# A nanobody against the nucleoid-associated protein AUJ55_10525

A phenylalanine, the only aromatic residue in the site, sat on a helix among aspartates and alanines in the bacterial nucleoid-associated protein AUJ55_10525. A nanobody directed at this surface was varied, each mutant being compared with the best design so far, the template. All structures and binding outcomes here were computed rather than measured.

Target sequence: MQKKMTDLQDELGQREVEGQAGGGQVSVRINGKREVLKVSIDPALVQDGDVAFLEDMVAAALNDGLTKVDEINKEAMSGLAGGLNIPGMNMPGFPF

Starting nanobody: QVQLVESGGGSVQAGGSLRLSCAASGYVSGIVPIAWFRQAPGKGDERVAVIRRESGKTNYADSVKGRFTISQDNAKNTVYLQMNSLKPEDTALYYCASLSRTRSGRLIENWGQGTQVTVSS

This is the structural model for those sequences.
């Protein structure tokens, strides 16, 4: 149990997603452990001087990224107990 | 879920005017701001104007200040973009987007499909 959970956490930390808002004017990189790795903001959005809109865009990009992390976690969990059986691999129970 | 539908695009001569509409439906009570964006051929997206639902506060890109006006009719859940003194460089696909809170409180983005505006000299 604990070894499988540790290995799962290591695998999730290796996977990354990109959350976006405004057609990519704000993007965030997040890994499967929900650690934020980078926030990127288009300078044009900063030059607009609309801080409230920028804050809203960052929140939307983060939520988009966290939704994508949830999908990664769901896929990892679906493989854990039943037959962590990636086609062509014979590794029941680990890594995923 | 919020749905956004634009209308009012078309062709007009330079100096003319158009009014765009963005009709919102679905969970409209969660909308925080609605913004108009435009995408000209070969260029990236530009945020043209934004209005915040509760305060009515607006903000405009420098390229359209004094010519464009964003407004809202909350009874109809509709936001308008009045575009005056149009120039050929205003030619673009115009679309609205909203940021809205879900029932769980998450702030998410919604996009319309867009309406074409063409300004000829």
């Amino acid at each position: 149990m604990q070894k499988k959970m540790t290995d799962l956490q290591d695998e999730l930390g290796q996977r990354e997603v990109e959350g976006q808002a405004g057609g990519g004017q704000v993007s965030v990189r997040i890994n499967g452990k929900r650690e934020v790795l980078k926030v990127s903001i288009d300078p044009a959005l900063v030059q607009d001087g609309d801080v409230a809109f920028l804050e809203d865009m960052v929140a939307a990009a983060l939520n988009d990224g966290l939704t994508k992390v949830d999908e990664i976690n769901k896929e990892a969990m679906s493989g854990l107990a039943g037959g962590l059986n990636i086609p062509g691999m014979n590794m029941p129970g680990f890594p995923f | 879920q919020v749905q956004l539908v634009e209308s009012g695009g078309g062709s007009v001569q330079a100096g003319g005017s158009l009014r765009l509409s963005c009709a919102a439906s679905g969970y409209v009570s969660g909308i925080v701001p609605i913004a108009w964006f435009r995408q000209a051929p070969g260029k990236g997206d530009e945020r043209v104007a934004v209005i915040r639902r509760e305060s009515g506060k607006t903000n405009y890109a420098d390229s359209v200040k004094g010519r464009f006006t964003i407004s809202q009719d909350n009874a109809k859940n509709t936001v308008y973009l009045q575009m005056n003194s149009l120039k050929p460089e205003d030619t673009a696909l115009y679309y609205c987007a909203s940021l809205s809170r879900t029932r769980s409180g998450r702030l998410i983005e919604n996009w319309g499909q867009g309406t074409q505006v063409t300004v000829s000299s």

Numbering is sequential along each chain, with no antibody scheme. Residues belong to the nanobody unless marked as the target's.

## 1. P33N+V50Y

P33 in CDR1 grazed target D56, and V50 in CDR2 packed on target F53. The pair greatly improved predicted affinity and became the template. Both new residues packed on target F53, while Y50 hydrogen-bonded to target D50 and K57 gained a salt bridge to it. Either substitution could have supplied the benefit.

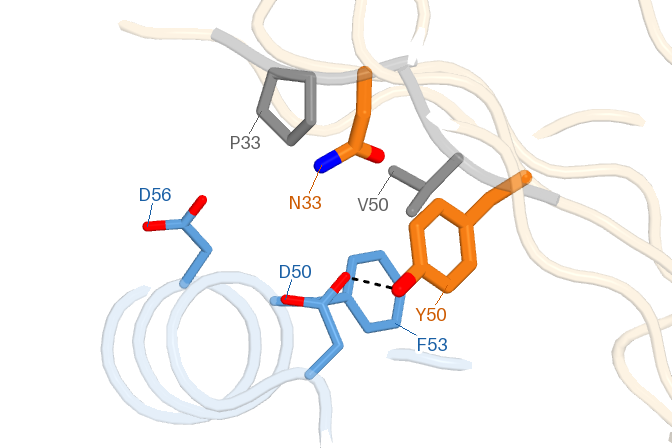
V50Y and P33N beside target D50, F53 and D56, with old side chains gray, new ones orange and target residues blue. Only one of the repeated predictions is pictured each time, with dashes for its possible hydrogen bonds; some don't hold up in repeat predictions, and the text doesn't count them.

## 2. N59S+L99F

N59 in CDR2 brushed target D48, and L99 in CDR3 lay against target D56 and M57. Predicted binding went down. F99 reached target F53, M57 and A60, but S59 hardly met the target and Y50 lost its hydrogen bond. Neither substitution could be blamed individually.

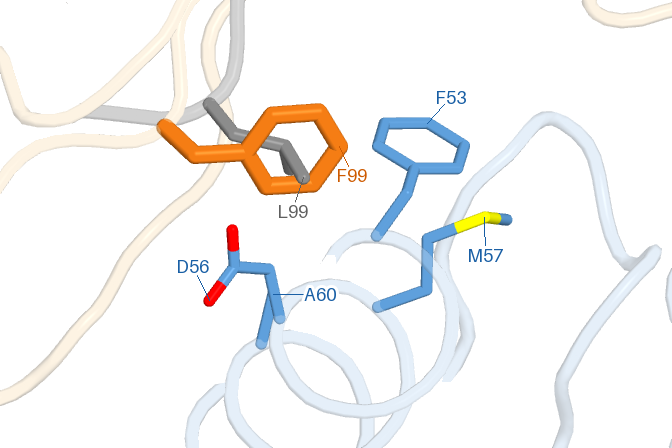
L99F with target F53, D56, M57 and A60.

## 3. L107H+E109S

In CDR3, L107 packed on target D56 and A59, while E109 rested on target A21 and hydrogen-bonded to the backbone of target G22. The mutant was modelled as a poorer binder. H107 added a hydrogen bond to target D56, but serine seemed too short to keep the one to target G22. R106 also lost its bond to target T67.

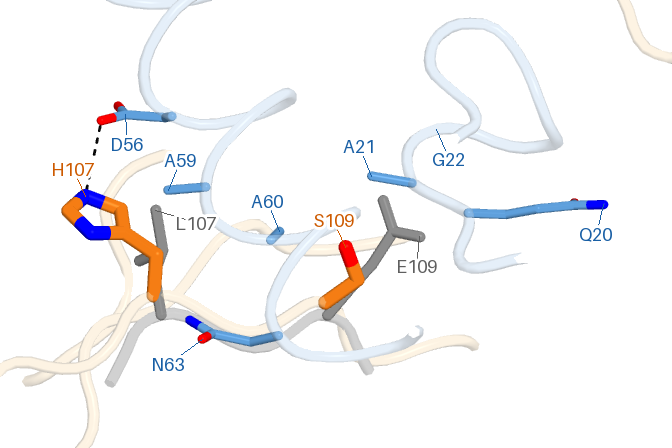
L107H and E109S with target A21, G22, D56, A59 and A60.

## 4. V32S+Y50Q+N59Y

V32 in CDR1 and N59 made only glancing contacts, whereas Y50 engaged target D50 and F53. In silico, affinity declined relative to the template. Q50 kept only the packing on target F53, Y59 found no steady partner, and S32 remained marginal. Both CDR2 positions gave up contact, which may have contributed.

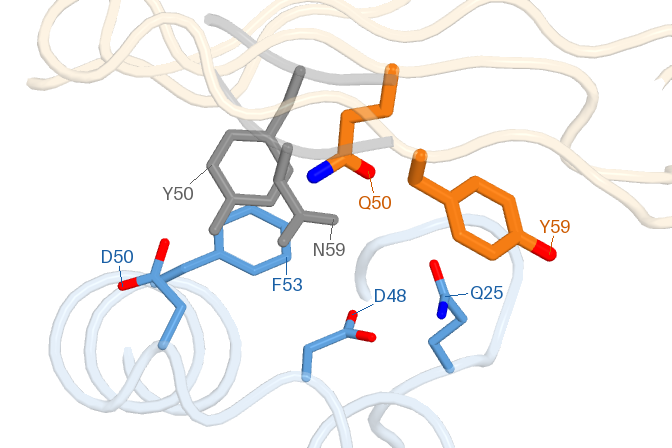
Y50Q and N59Y with target D48, D50 and F53.

## 5. Y50M+N59R

Y50 and N59 both faced the target's acidic D48–D50 stretch. The mutant showed poorer predicted binding. M50 still packed on target F53, and R59 formed a salt bridge to target D50, but K57 lost its own. The arginine apparently replaced an ion pair instead of adding one.

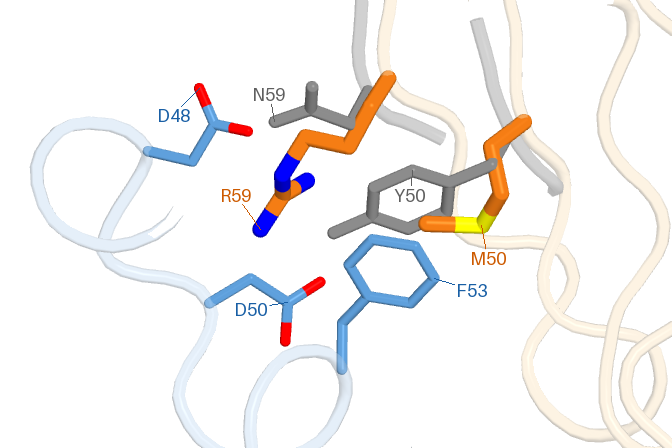
Y50M and N59R with target D48, D50 and F53.

## 6. K57S+E109W

K57 in CDR2 paired with target D50, and E109 met target A21 and G22. These substitutions sharply weakened predicted affinity, and no reliable binding arrangement emerged. A bulky indole may have fitted badly where glutamate had bonded to the target backbone.

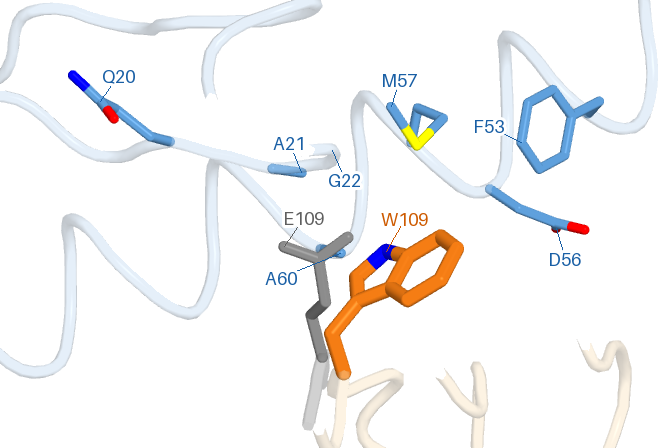
E109W with target Q20, A21 and G22.

## 7. N33I+Y50E

N33 and Y50 both lay against target F53, with Y50 also bonded to target D50. Computed binding fell steeply, and the nanobody could not be placed with confidence. Glutamate near an aspartate would invite repulsion, although isoleucine may also have contributed.

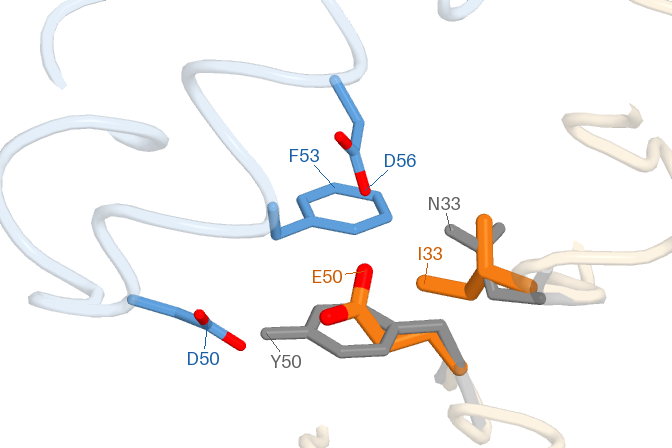
Y50E and N33I laid onto the template's pose, with target D50, F53 and D56.

## 8. N33E+L99V+I108M

N33 touched target F53, L99 covered target D56 and M57, and I108 in CDR3 had no steady partner. The mutant behaved as a severely compromised binder in the prediction. E33 kept its packing but brought negative charge near target D56, a plausible penalty. The shorter V99 retained only target M57, M108 stayed uninvolved, and R106 let go of target T67.

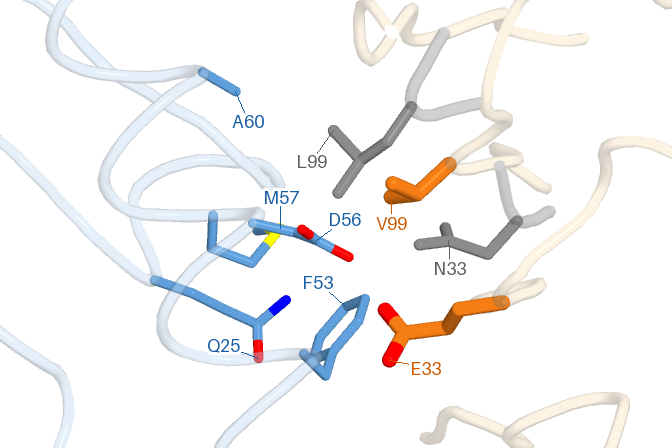
L99V and N33E with target F53, D56 and M57.

## 9. Y50F+R52T

Y50 hydrogen-bonded to target D50, while R52 in CDR2 formed a salt bridge to it and packed on target A52. Modelled affinity dropped far below the template's, with no dependable complex. Losing arginine's charge against this acidic surface probably mattered more than losing the hydroxyl.

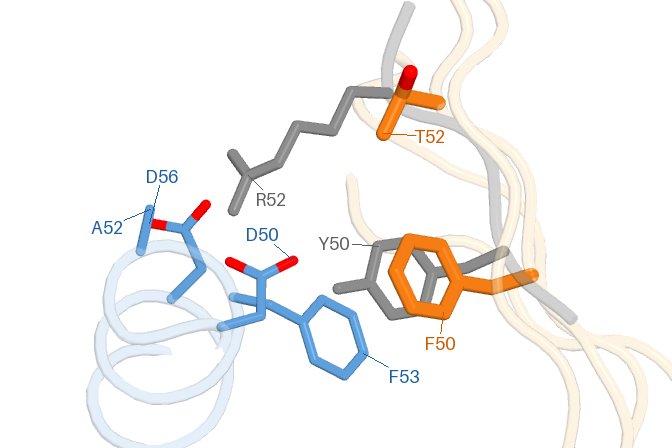
Y50F and R52T with target D50, A52, F53 and D56.

## 10. Y50P+R52G+L107H

Y50 and R52 converged on target D50, and L107 lay on target D56 and A59. The mutant showed much poorer predicted binding and no trustworthy placement. The arginine was again absent, and proline could have distorted the nanobody's strand.

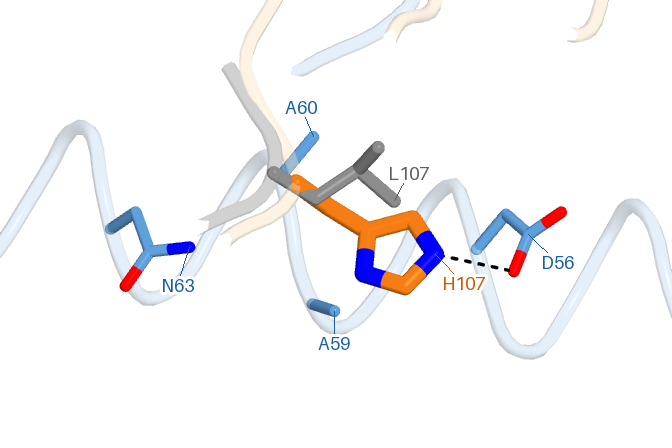
L107H with target D56, A59, A60 and N63.

## 11. N59L+E109S

N59 skimmed target D48, and E109 bonded to target G22. The pair markedly weakened predicted affinity. L59 packed on target D50, S109 only brushed target A21 and A60, and framework R47 lost a hydrogen bond to target Q25. A greasy side chain beside a carboxylate was probably poor compensation for two hydrogen bonds.

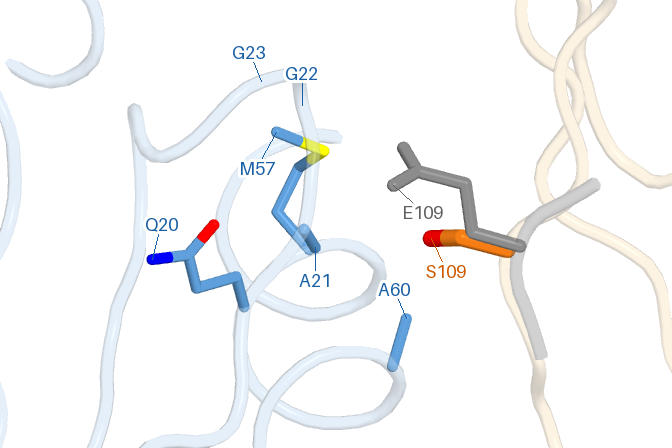
E109S with target A21, G22 and A60.

## 12. Y50V+R53I+R106V

Y50 engaged target D50 and F53, R53 in CDR2 had no steady contact, and R106 in CDR3 packed on target N63 and hydrogen-bonded to target T67. Predicted binding decreased. Both valines kept their packing but lost the hydrogen bonds, and I53 found no partner. The missing reach to target T67 was a plausible cost.

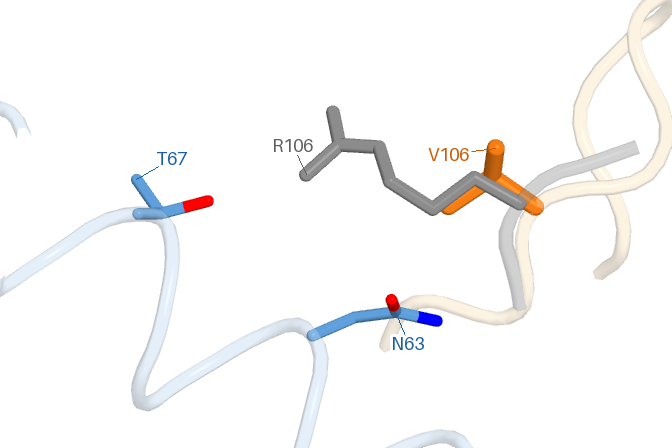
R106V with target N63 and T67.

## 13. Y50L+L99R+L107G

Y50, L99 and L107 together covered target F53, D56, M57 and A59. The mutant was predicted to be a far weaker binder, with its orientation unresolved. Arginine would put charge against the target's methionine, and glycine would remove a packing side chain altogether.

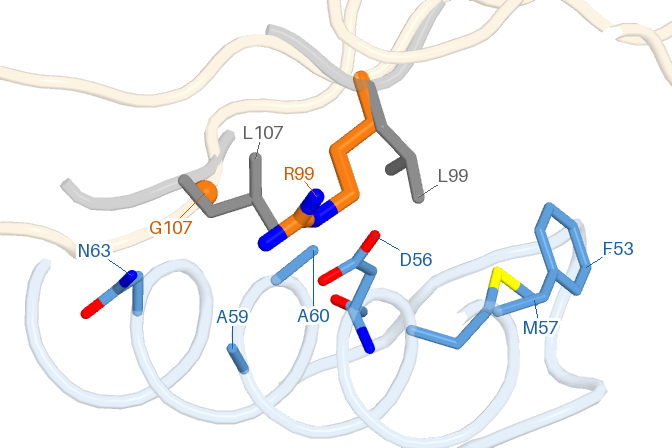
L99R and L107G laid onto the template's pose, with target F53, D56, M57 and A59.

## 14. A35G+Y50V+L107M

A35 in CDR1 had no steady contact, Y50 engaged target D50 and F53, and L107 packed on target D56 and A59. In silico, affinity improved, and this mutant became the template. M107 extended to target A60 while keeping the backbone hydrogen bond to target N63, suggesting that a longer, flexible chain suited the alanine patch. V50 still packed on target F53, G35 made no steady contact, and N33 and N59 gained hydrogen bonds to target D56 and D50, respectively. The tyrosine was evidently dispensable here, though no substitution was isolated.

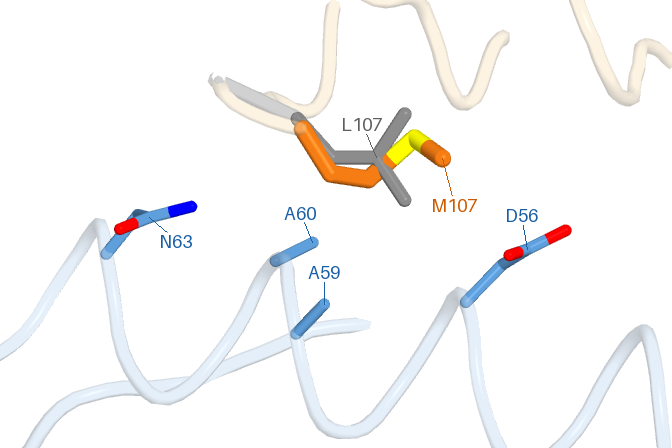
L107M with target D56, A59, A60 and N63.

## 15. N33L+R52Y

N33 packed on target F53 and hydrogen-bonded to target D56, with which R52 now formed a salt bridge. The mutant showed much poorer computed binding. L33 kept the packing and Y52 bonded to the backbone of target F53, but target D56 lost both polar partners, the likely cause.

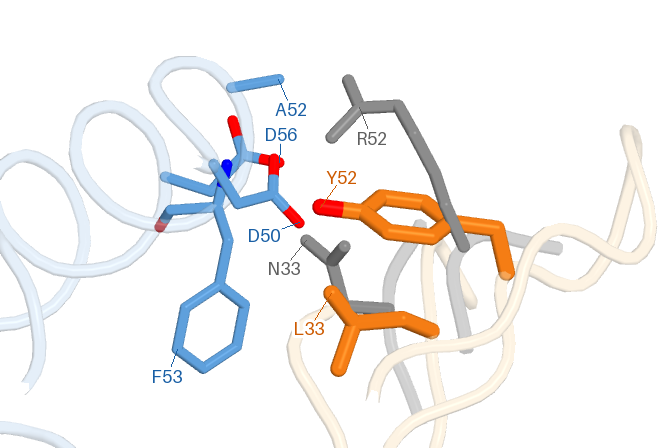
R52Y and N33L with target A52, F53 and D56.

## 16. N33S+K57S

N33 met target F53 and D56, and K57 paired with target D50. The substitutions left predicted affinity about as it was, and the template was kept. S33 only grazed target F53 and S57 lost steady contact, while N59 packed on target D50. This tolerance pointed toward E109W as the main problem in mutant 6, although the templates differed.

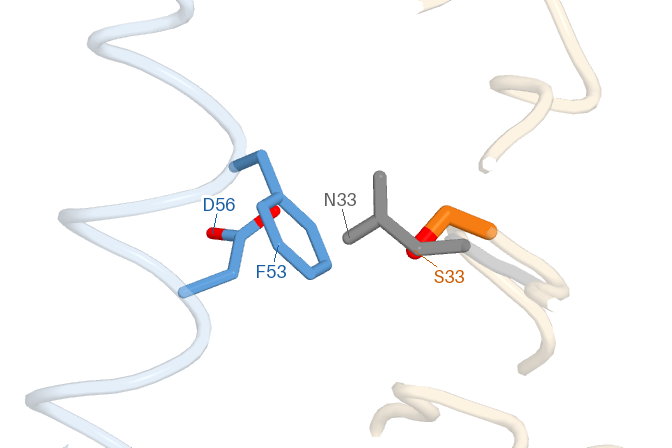
N33S with target F53 and D56.

## 17. G35A+R53I+L99F

G35 and R53 lacked steady contacts, while L99 packed on target F53, D56 and M57. Predicted binding went up, and the mutant became the template. F99 covered target F53, M57 and A60, A35 met target F53, and framework F37 reached target M57. I53 still had no steady partner. Fuller hydrophobic packing probably helped, but L99F had accompanied a decline in mutant 2, so any benefit may have depended on its neighbors.

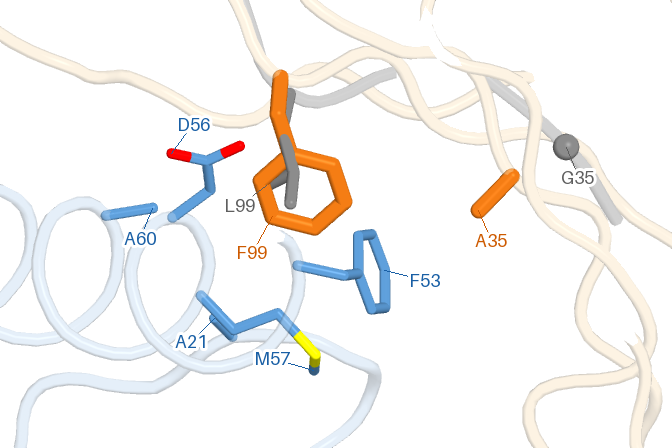
L99F and G35A with target F53, M57 and A60.

## 18. V50I+N59Q+F99M

V50 packed on target F53, N59 on target D50, and F99 on target F53, M57 and A60. The mutant was modelled as a much weaker binder. I50 kept its contact, but Q59 only brushed target D48 and D50, and M99 traded target A60 for D56. N33 and A35 came away from target F53, and N33 lost its hydrogen bond. A salt bridge from K57 to target D50 apparently could not offset this looser fit.

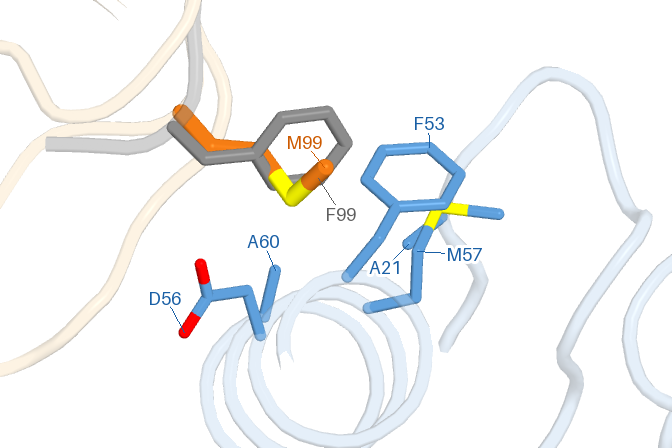
F99M with target F53, D56, M57 and A60.

## What the target favored

Mutant 17 was the best design overall, differing from the start by P33N+R53I+L99F+L107M. Its predicted binding was far better than the start's, and its interface was modelled with moderate confidence.

Final nanobody: QVQLVESGGGSVQAGGSLRLSCAASGYVSGIVNIAWFRQAPGKGDERVAVIRIESGKTNYADSVKGRFTISQDNAKNTVYLQMNSLKPEDTALYYCASFSRTRSGRMIENWGQGTQVTVSS

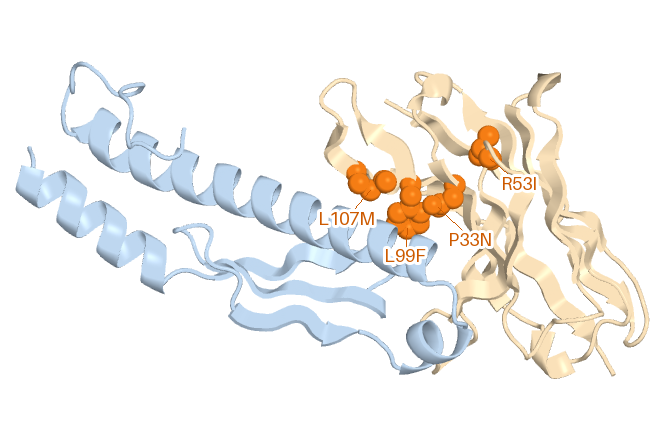
The whole final complex, with the target pale blue, the nanobody pale orange and side chains that differ from the start as orange spheres.

The predictions favored enclosing target F53 with N33, A35, R47, V50 and F99, and covering target M57, A59 and A60 with hydrophobic side chains at 99 and 107. The target's aspartates were best met by positive or polar partners: R47 for target D48, N59 for target D50, and R52 with N33 for target D56. Position 33 favored a small, neutral polar residue. Long polar side chains held the edges, R106 reaching target T67 and E109 the backbone of target G22.

Every mutant that replaced R52, N59, R106 or E109 was predicted to bind worse, though always with other substitutions present. The predictions also argued against acidic residues at 33 or 50, branched hydrophobic residues at 33, charge at 99, and shrinking the side chains at 99 or 107.